The target was the acyl carrier protein of a Burkholderiales bacterium.

Target sequence: MLTVDALAVRGIIAEGLEAGAVGIINEIRVREAFFAGTWDIRIADLDMDSLARMELSMAIEIALGVSLAASDFDRYATLGELVDMLVERTNA

Starting antibody Fv, numbered sequentially along each chain: VH: EVQLLESGGGLVQPGGSLRLSCAVSGITVSDYDMNWVRQAPGKGLEWIGIIEDDGDTEYATWAKGRFTISRDNSKNTVYLQMNSLRAEDTAVYYCARDGEGSAVYGAMDLWGQGTLVTVSS VL: DIQMTQSPSSVSASVGDRVTITCQSSPSVSFVVASWYQQKPGKAPKLLIYETKKLQSGVPSRFSGSGSGTDFTLTISSLQPEDFATYYCGGDDLILDTLTFGGGTKVEIK

The two are predicted to dock like this:
């Protein structure tokens, strides 16, 4: 079961991916599994281009105040690792 | 005490048809997603398909058109209709329940004993 | 339907060994959630891990699942005599709404 902070972070990430035209996040069972915390994906496998990375970075900064450059996403192996980092930063 | 019991297996000639039953006791079958899985002798597991609690079905691509899953809630029973049977359909056939609360397939936490289907001339 | 390529096909191990079994989905990048099953001869499979890493009730904590995207792992941290069995992964393709089993891994006594 995910915490309230984790659900909020997953919501922000889903919105950012959608804004960057990363369409897989809108597939019904993928979206449900992402919010449930049961599906994870390598960030490289999202195939984000520069614009998608910029959109996600902006969504995160606007909602959470965490500043990430487009290249910073490569520091995380999976989308779940990114979520965990953001949850930790917002709870610190 | 929850039990799943498959029946209806046996010997059938190629091209024939057979309907398997999965009798469910101890739970209401329509509260759960129910799977059919087969295993040829000495081989691995092969998923056939699922009937969801709402009655929707999904199938492995190889099973579509030949195999049909249905449910009779008044008998608390799930069925597998198999048509145009071939020698490669010879297997033990299991029904299996997905556990309560799983958001995905593959949480088959309760299995029947299996029923053997042999397709031979 | 996706394929789940499970490896190794067999492993010979001693009591106390750490055993690692892997599954990889193909041919396309798949949006997959894994499950793991144990099967002993003449018996129906038994669920060990669902939703990639959740331990099924009654399953010992020496079993663990991990993975993401296309790569999934079952680990037995310290093999016990009752763990000699065949293990199967299952991959739920969240796009196609199908489940596919891996080919199985037989864990044998060395």
């Amino acid at each position: 079961m995910l915490t309230v902070d984790a659900l909020a972070v997953r919501g922000i990430i889903a919105e950012g991916l959608e804004a960057g035209a990363v369409g897989i996040i809108n597939e019904i069972r993928v979206r449900e599994a992402f919010f449930a915390g049961t599906w994870d994906i390598r960030i490289a496998d999202l195939d984000m281009d520069s614009l998608a990375r910029m959109e996600l970075s902006m969504a995160i900064e606007i909602a959470l105040g965490v500043s990430l450059a487009a290249s910073d996403f490569d520091r995380y192996a999976t989308l779940g690792e990114l979520v965990d980092m953001l949850v930790e930063r917002t709870n610190a | 005490e929850v039990q799943l019991l498959e029946s209806g297996g046996g010997l059938v000639q190629p091209g024939g048809s057979l309907r398997l039953s999965c009798a469910v006791s101890g739970i209401t079958v329509s509260d759960y997603d129910m799977n059919w899985v087969r295993q040829a002798p000495g081989k691995g597991l092969e998923w056939i398909g699922i009937i969801e609690d709402d009655g929707d079905t999904e199938y492995a691509t190889w099973a579509k058109g030949r195999f049909t899953i249905s449910r009779d809630n008044s008998k608390n029973t799930v069925y597998l209709q198999m048509n145009s049977l071939r020698a490669e359909d010879t297997a033990v056939y299991y029904c299996a329940r997905d556990g309560e609360g799983s958001a995905v397939y593959g949480a088959m936490d309760l299995w029947g004993q299996g029923t053997l289907v042999t397709v031979s001339s | 339907d996706i394929q789940m390529t499970q490896s190794p096909s067999s492993v010979s191990a001693s009591v106390g060994d750490r055993v690692t079994i892997t599954c990889q989905s193909s041919p396309s990048v798949s949006f997959v959630v894994a499950s793991w099953y144990q099967q002993k001869p003449g018996k129906a499979p038994k669920l060990l891990i669902y939703e990639t890493k959740k331990l099924q009730s009654g399953v010992p904590s020496r079993f663990s699942g991990s993975g993401s995207g296309t790569d999934f792992t079952l680990t037995i941290s310290s093999l016990q005599p009752e763990d000699f069995a065949t293990y199967y992964c299952g991959g739920d393709d969240l796009i196609l709404d199908t489940l596919t089993f891996g080919g199985g891994t037989k864990v044998e006594i060395k």

Nothing was tested in the lab, and all structures and effects on binding below are a model's predictions.

The first design combined VL V32→D, V33→I and L94→N, and predicted binding was greatly reduced. In CDR-L1, VL V32 had grazed the target's W39 and VL V33 had packed against it. VL L94, in CDR-L3, had rested on the target's R29, V30 and W39. The variant could not be placed reliably, so its contacts were unknown. Bringing two polar side chains to a largely hydrophobic patch may have been costly, and the starting design was kept.

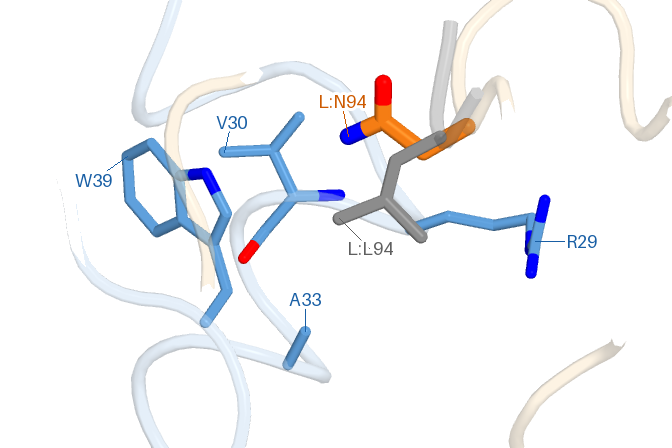
VL L94→N is laid onto the earlier design's pose near target R29, V30, A33 and W39, with the old side chain gray, the new one orange and target residues blue. Here and below, any dashes link polar atoms that lie close in one sampled model; the text follows the consensus of the predictions, so the two can differ.

VL V29→R, D92→Q and D97→W together had a strongly negative predicted effect. VL V29 had lain against the target's D45, while both CDR-L3 aspartates had formed salt bridges with the target's R29. No dependable pose emerged. Neither glutamine nor tryptophan carries a negative charge, so one plausible cause was that the target's arginine lost both charge partners at once.

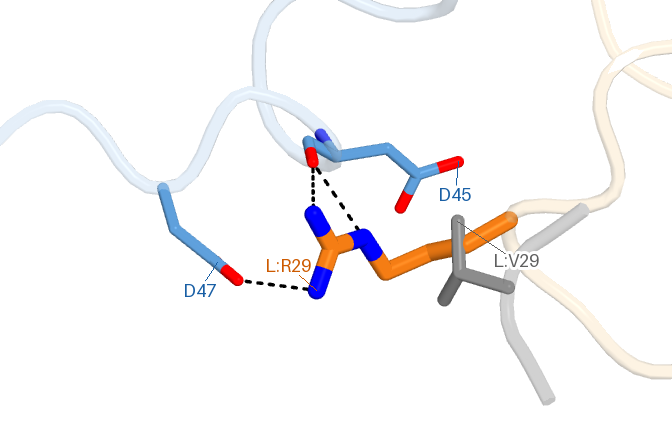
VL V29→R is shown with target D45 and D47.

With VL L94→V and D97→Y, predicted binding again fell sharply. Valine is hydrophobic but shorter than leucine, and may not have reached across the target's R29, V30 and W39. Tyrosine put a bulky ring where a salt bridge to target R29 had been. The binding geometry was too uncertain to check either idea.

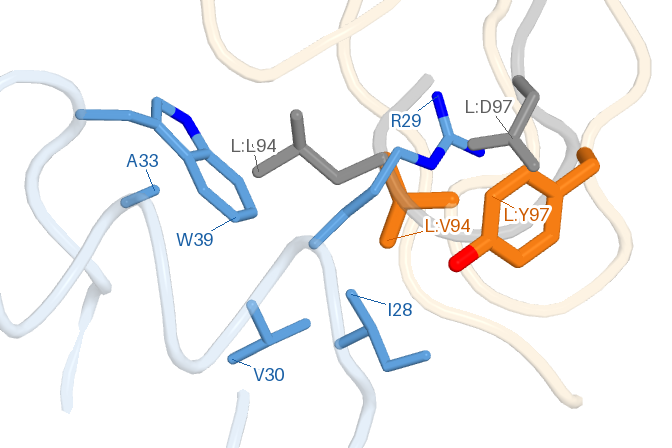
VL L94→V and D97→Y are shown with target I28, R29, V30, A33 and W39.

The next design paired VL L94→N with I95→L, and the predicted effect was large and negative. VL I95 had packed on the target's I24 and E27, beside the patch covered by VL L94. Again the model settled on no clear arrangement. Exchanging isoleucine for leucine is chemically mild, which made the polar asparagine the likelier culprit, although it was not tested alone.

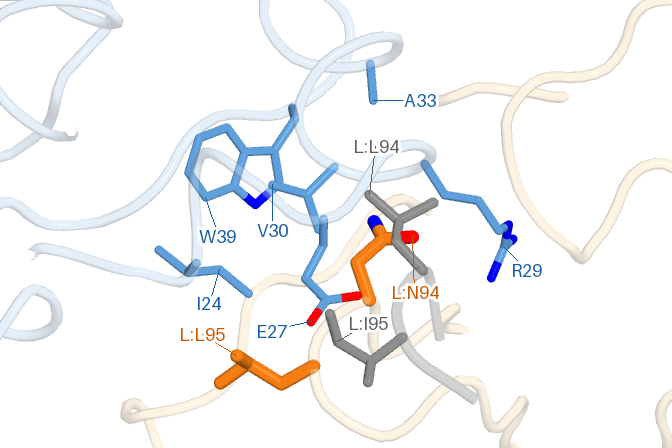
VL L94→N and I95→L are shown with target I24, E27, R29, V30, A33 and W39.

VH A103→P with VL L94→I greatly reduced predicted binding. VH A103, in CDR-H3, had only brushed the target's R29, and the variant had no trustworthy pose. Isoleucine matches leucine in size but branches closer to the backbone, so VL 94 may have needed a particular shape as well as hydrophobicity. Proline could equally have distorted CDR-H3. The starting design remained the best design so far.

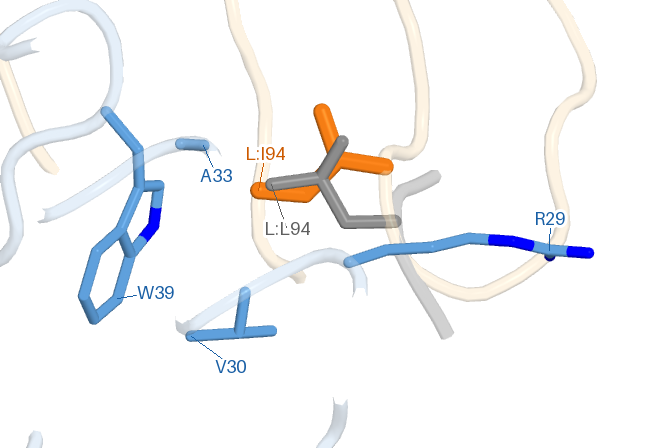
VL L94→I is shown with target R29, V30, A33 and W39.

VL V29→I and F31→Y left predicted binding essentially unchanged. The isoleucine did not keep the valine's contact with target D45. VL F31 had packed on the target's I24, V30, W39 and I41, whereas tyrosine retained only I24, and VL I95 lost its own contact with that residue. That so much packing could go at no evident cost suggested it contributed little. Neither edit was kept.

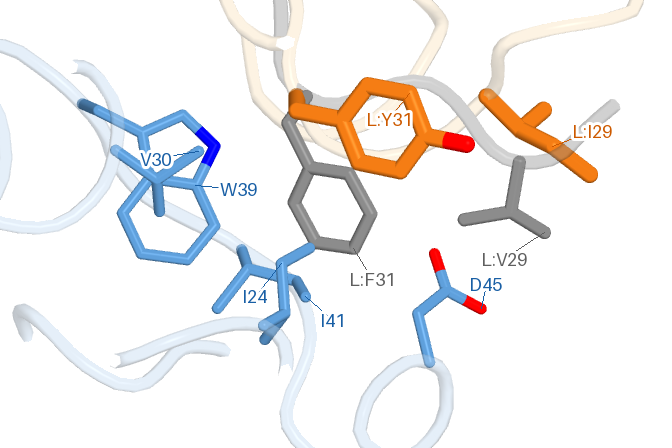
VL F31→Y and V29→I are shown with target I24, V30, W39, I41 and D45.

The combination of VL S30→K and D97→S improved predicted binding. VL S30, in CDR-L1, had made no lasting contact. The lysine formed a backbone hydrogen bond to target W39, packed on target I41 and D45, and made a salt bridge with target D47. A long chain with a positive tip suited this surface, where a hydrophobic residue lay beside acidic ones. At VL 97, serine replaced the salt bridge to target R29 with a hydrogen bond, showing that this position could do without a charge. Both edits were carried forward in the new best design so far.

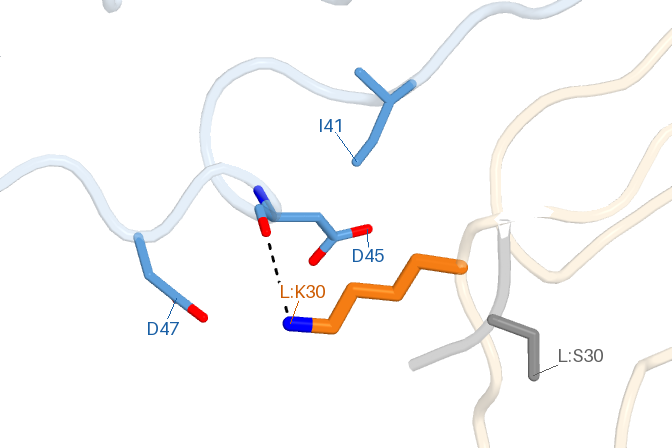
VL S30→K is shown with target I41, D45 and D47.

VH Y105→L, VL K30→S and VL S97→N made no appreciable difference to predicted binding. In CDR-H3, leucine only skimmed the target's R29, on which tyrosine had packed. VL S30 lacked the salt bridge to target D47, but kept the contacts with target W39 and I41 and hydrogen-bonded to target D45. VL N97 both hydrogen-bonded to and packed on target R29, which also gained a backbone hydrogen bond with VL D93, while VL F31 lost contact with target W39. Gains may have offset losses, so the lysine was not indispensable here. The edits were not adopted.

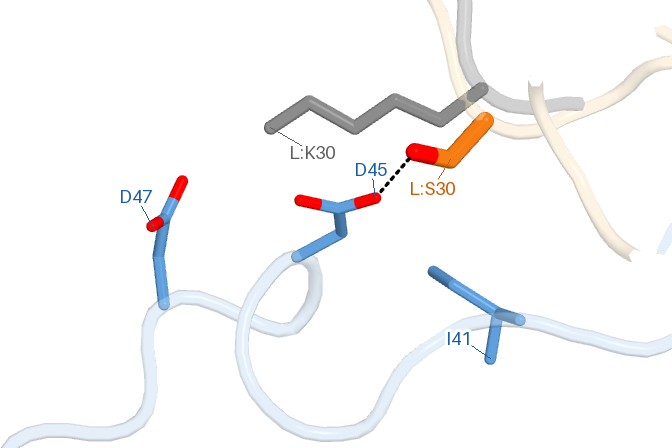
VL K30→S is shown with target I41, D45 and D47.

For VH Y105→Q with VL V33→F, the predicted effect was negative. Glutamine gave up most of the tyrosine's packing on target R29. VL F33 extended beyond the target's W39 to A33 and T38, but VL E51, in CDR-L2, lost its contact with that threonine. The larger ring may have crowded its neighbor. Since leucine at VH 105 had also loosened the arginine contact in a design that fared no worse, that loss alone was an incomplete explanation.

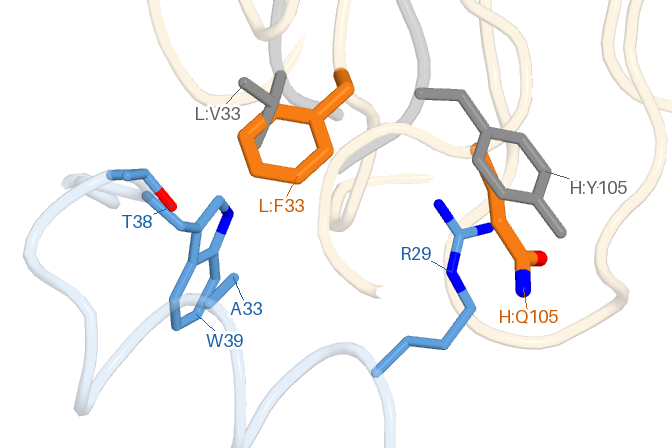
VL V33→F and VH Y105→Q are shown with target R29, A33, T38 and W39.

Predicted binding improved with VH Y105→F, VL F31→D and VL L96→S. Phenylalanine kept an aromatic ring against target R29, suggesting that the tyrosine's hydroxyl was unnecessary. VL D31 made only glancing contact with the target's I24, V30 and W39, where the old ring had packed on I24, W39 and I41. VL 96 had no regular contact before or after. Elsewhere, VL K53 gained a salt bridge with target D40. That bridge may have helped, but the gain could not be assigned to one edit, and all three entered the best design so far.

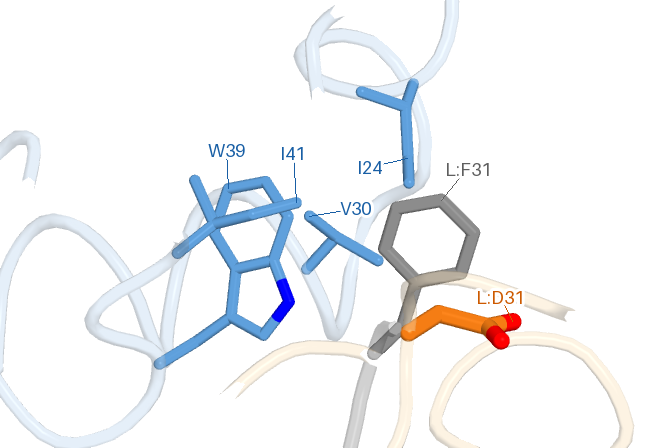
VL F31→D is shown with target I24, V30, W39 and I41.

A design with VH V104→K, VL K30→T and VL D92→Q had much reduced predicted binding. VH K104 lost the valine's packing on target T38. VL T30 stayed against target W39, I41 and D45, but lacked the lysine's salt bridge to D47 and its hydrogen bond to the D45 backbone. VL Q92 scarcely reached target R29, ending that salt bridge, and VH F105 shifted from the arginine to target A33 and T38. The bridge from VL K53 to target D40 disappeared too. Because serine had been tolerated at VL 30, the weakened hold on the arginine was a plausible main cause.

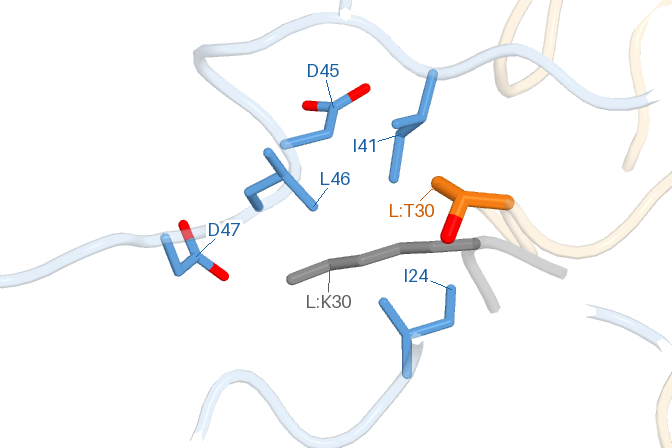
VL K30→T is shown with target I24, I41, D45, L46 and D47.

VL L94→M and I95→H produced a large negative predicted effect. Methionine kept the leucine's contacts with target R29, V30 and W39 and added A33, while histidine packed on target E27 as isoleucine had. These contacts did not explain the drop. Changes elsewhere might have contributed: VL D31 now lay near the like-charged target E27, and VL K53 lost its salt bridge to target D40.

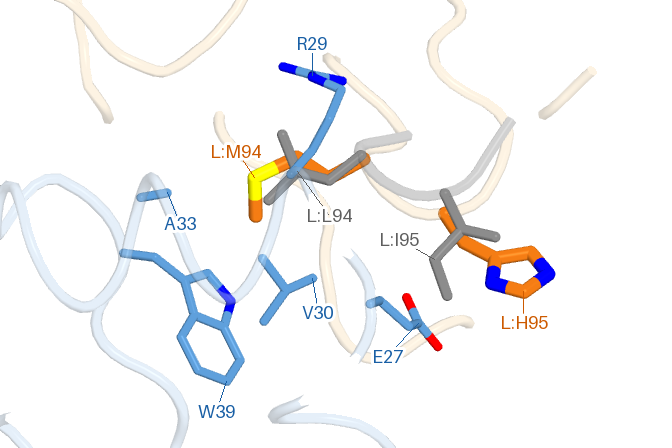
VL L94→M and I95→H are shown with target E27, R29, V30, A33 and W39.

Introducing VH V104→P and VL V33→I reduced predicted binding. The isoleucine packed on target T38 and W39, just as valine did in the best design so far. VH P104 traded packing on target T38 for a backbone hydrogen bond to target R29. VL L94 also gained a backbone hydrogen bond to that arginine but left target W39, and VH F105 moved from the arginine to target A33. The new bonds apparently did not repay the lost packing.

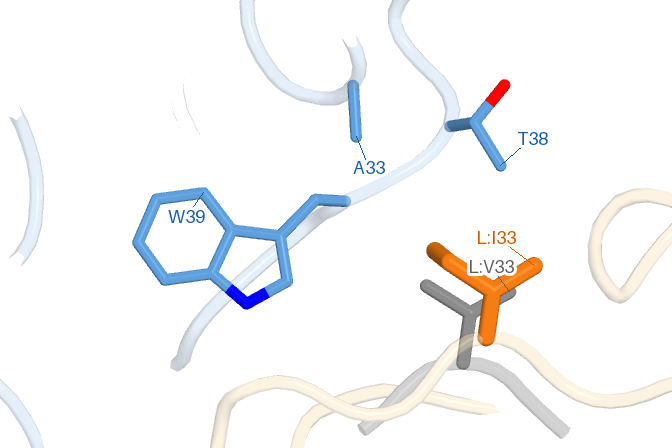
VL V33→I is shown with target A33, T38 and W39.

The predicted effect of VL K30→E with D31→Y was strongly negative. Glutamate kept the backbone hydrogen bond to target W39 and the packing on I41 and D45. However, it lost the salt bridge to target D47 and placed a negative charge near target D45. VL Y31 packed on target I24, and the VL framework replaced VL K53 at target D40. Tyrosine at VL 31 had been tolerated earlier, so the charge reversal was the likelier cause.

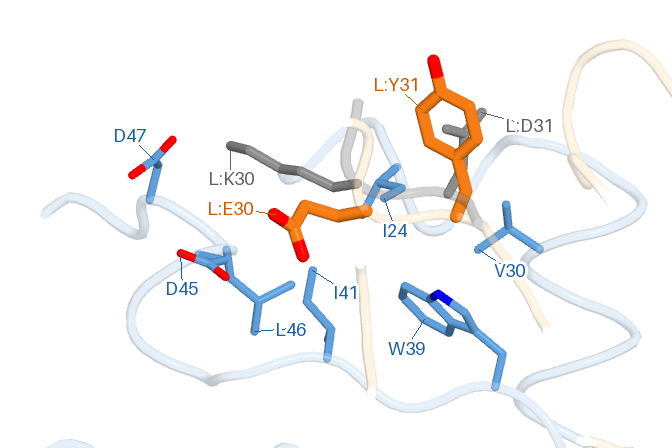
VL K30→E and D31→Y are shown with target I24, V30, W39, I41, D45, L46 and D47.

VH D33→Y together with VL D31→S had a positive predicted effect. VH 33, in CDR-H1, made no consistent target contact in either form, and VL S31 touched target I24, V30 and W39 as lightly as the aspartate had. At target D40, the VL K53 salt bridge gave way to packing by framework residue VL S68 and a backbone-to-backbone hydrogen bond with VL G69. The same exchange had accompanied the preceding design's loss, so contacts did not account for the gain. Removing two negative charges may have suited this acidic target. Both edits were kept.

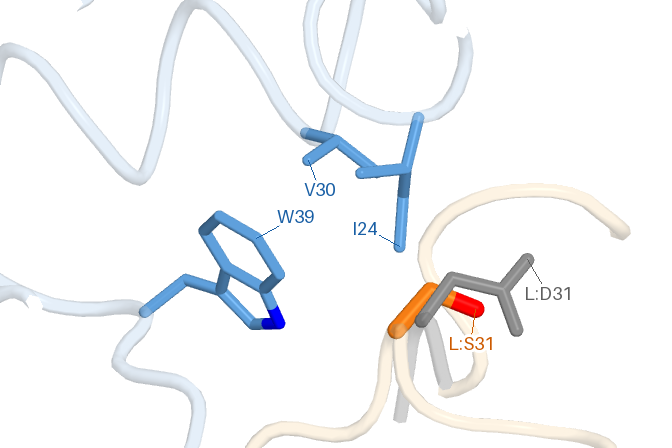
VL D31→S is shown with target I24, V30 and W39.

This design was the best overall, with a confidently modelled interface and greatly improved predicted binding relative to the start. It carried VH D33→Y and Y105→F, and VL S30→K, F31→S, L96→S and D97→S.

Final sequence: VH: EVQLLESGGGLVQPGGSLRLSCAVSGITVSDYYMNWVRQAPGKGLEWIGIIEDDGDTEYATWAKGRFTISRDNSKNTVYLQMNSLRAEDTAVYYCARDGEGSAVFGAMDLWGQGTLVTVSS VL: DIQMTQSPSSVSASVGDRVTITCQSSPSVKSVVASWYQQKPGKAPKLLIYETKKLQSGVPSRFSGSGSGTDFTLTISSLQPEDFATYYCGGDDLISSTLTFGGGTKVEIK

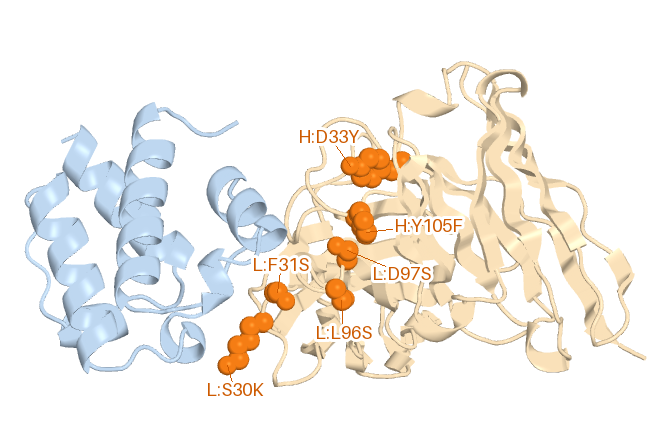
The final complex is shown with the target pale blue, the binder pale orange and side chains that differ from the start as orange spheres.

The predictions favored a binder that surrounded the target's helical R29, using an aspartate at VL 92, an aromatic ring at VH 105 and a small hydrogen-bonding residue at VL 97. They favored leucine at VL 94 across target R29, V30 and W39, and valine at VL 33 against W39. Every design that replaced either fared worse, although other edits always came along. At VL 30, lysine suited the target's I41, D45 and D47, and VL 31 could be small and neutral. Around these positions, VL I95 packed on target E27, VL E51 on T38, and VL S68 and G69 held D40, while VL D71 formed a salt bridge with R42.

The predictions argued against a negative charge at VL 30, losing the charge at VL 92, bulky rings at VL 33 or 97, and proline at VH 103 or 104. Because edits always came in groups, these preferences remained inferences about individual positions.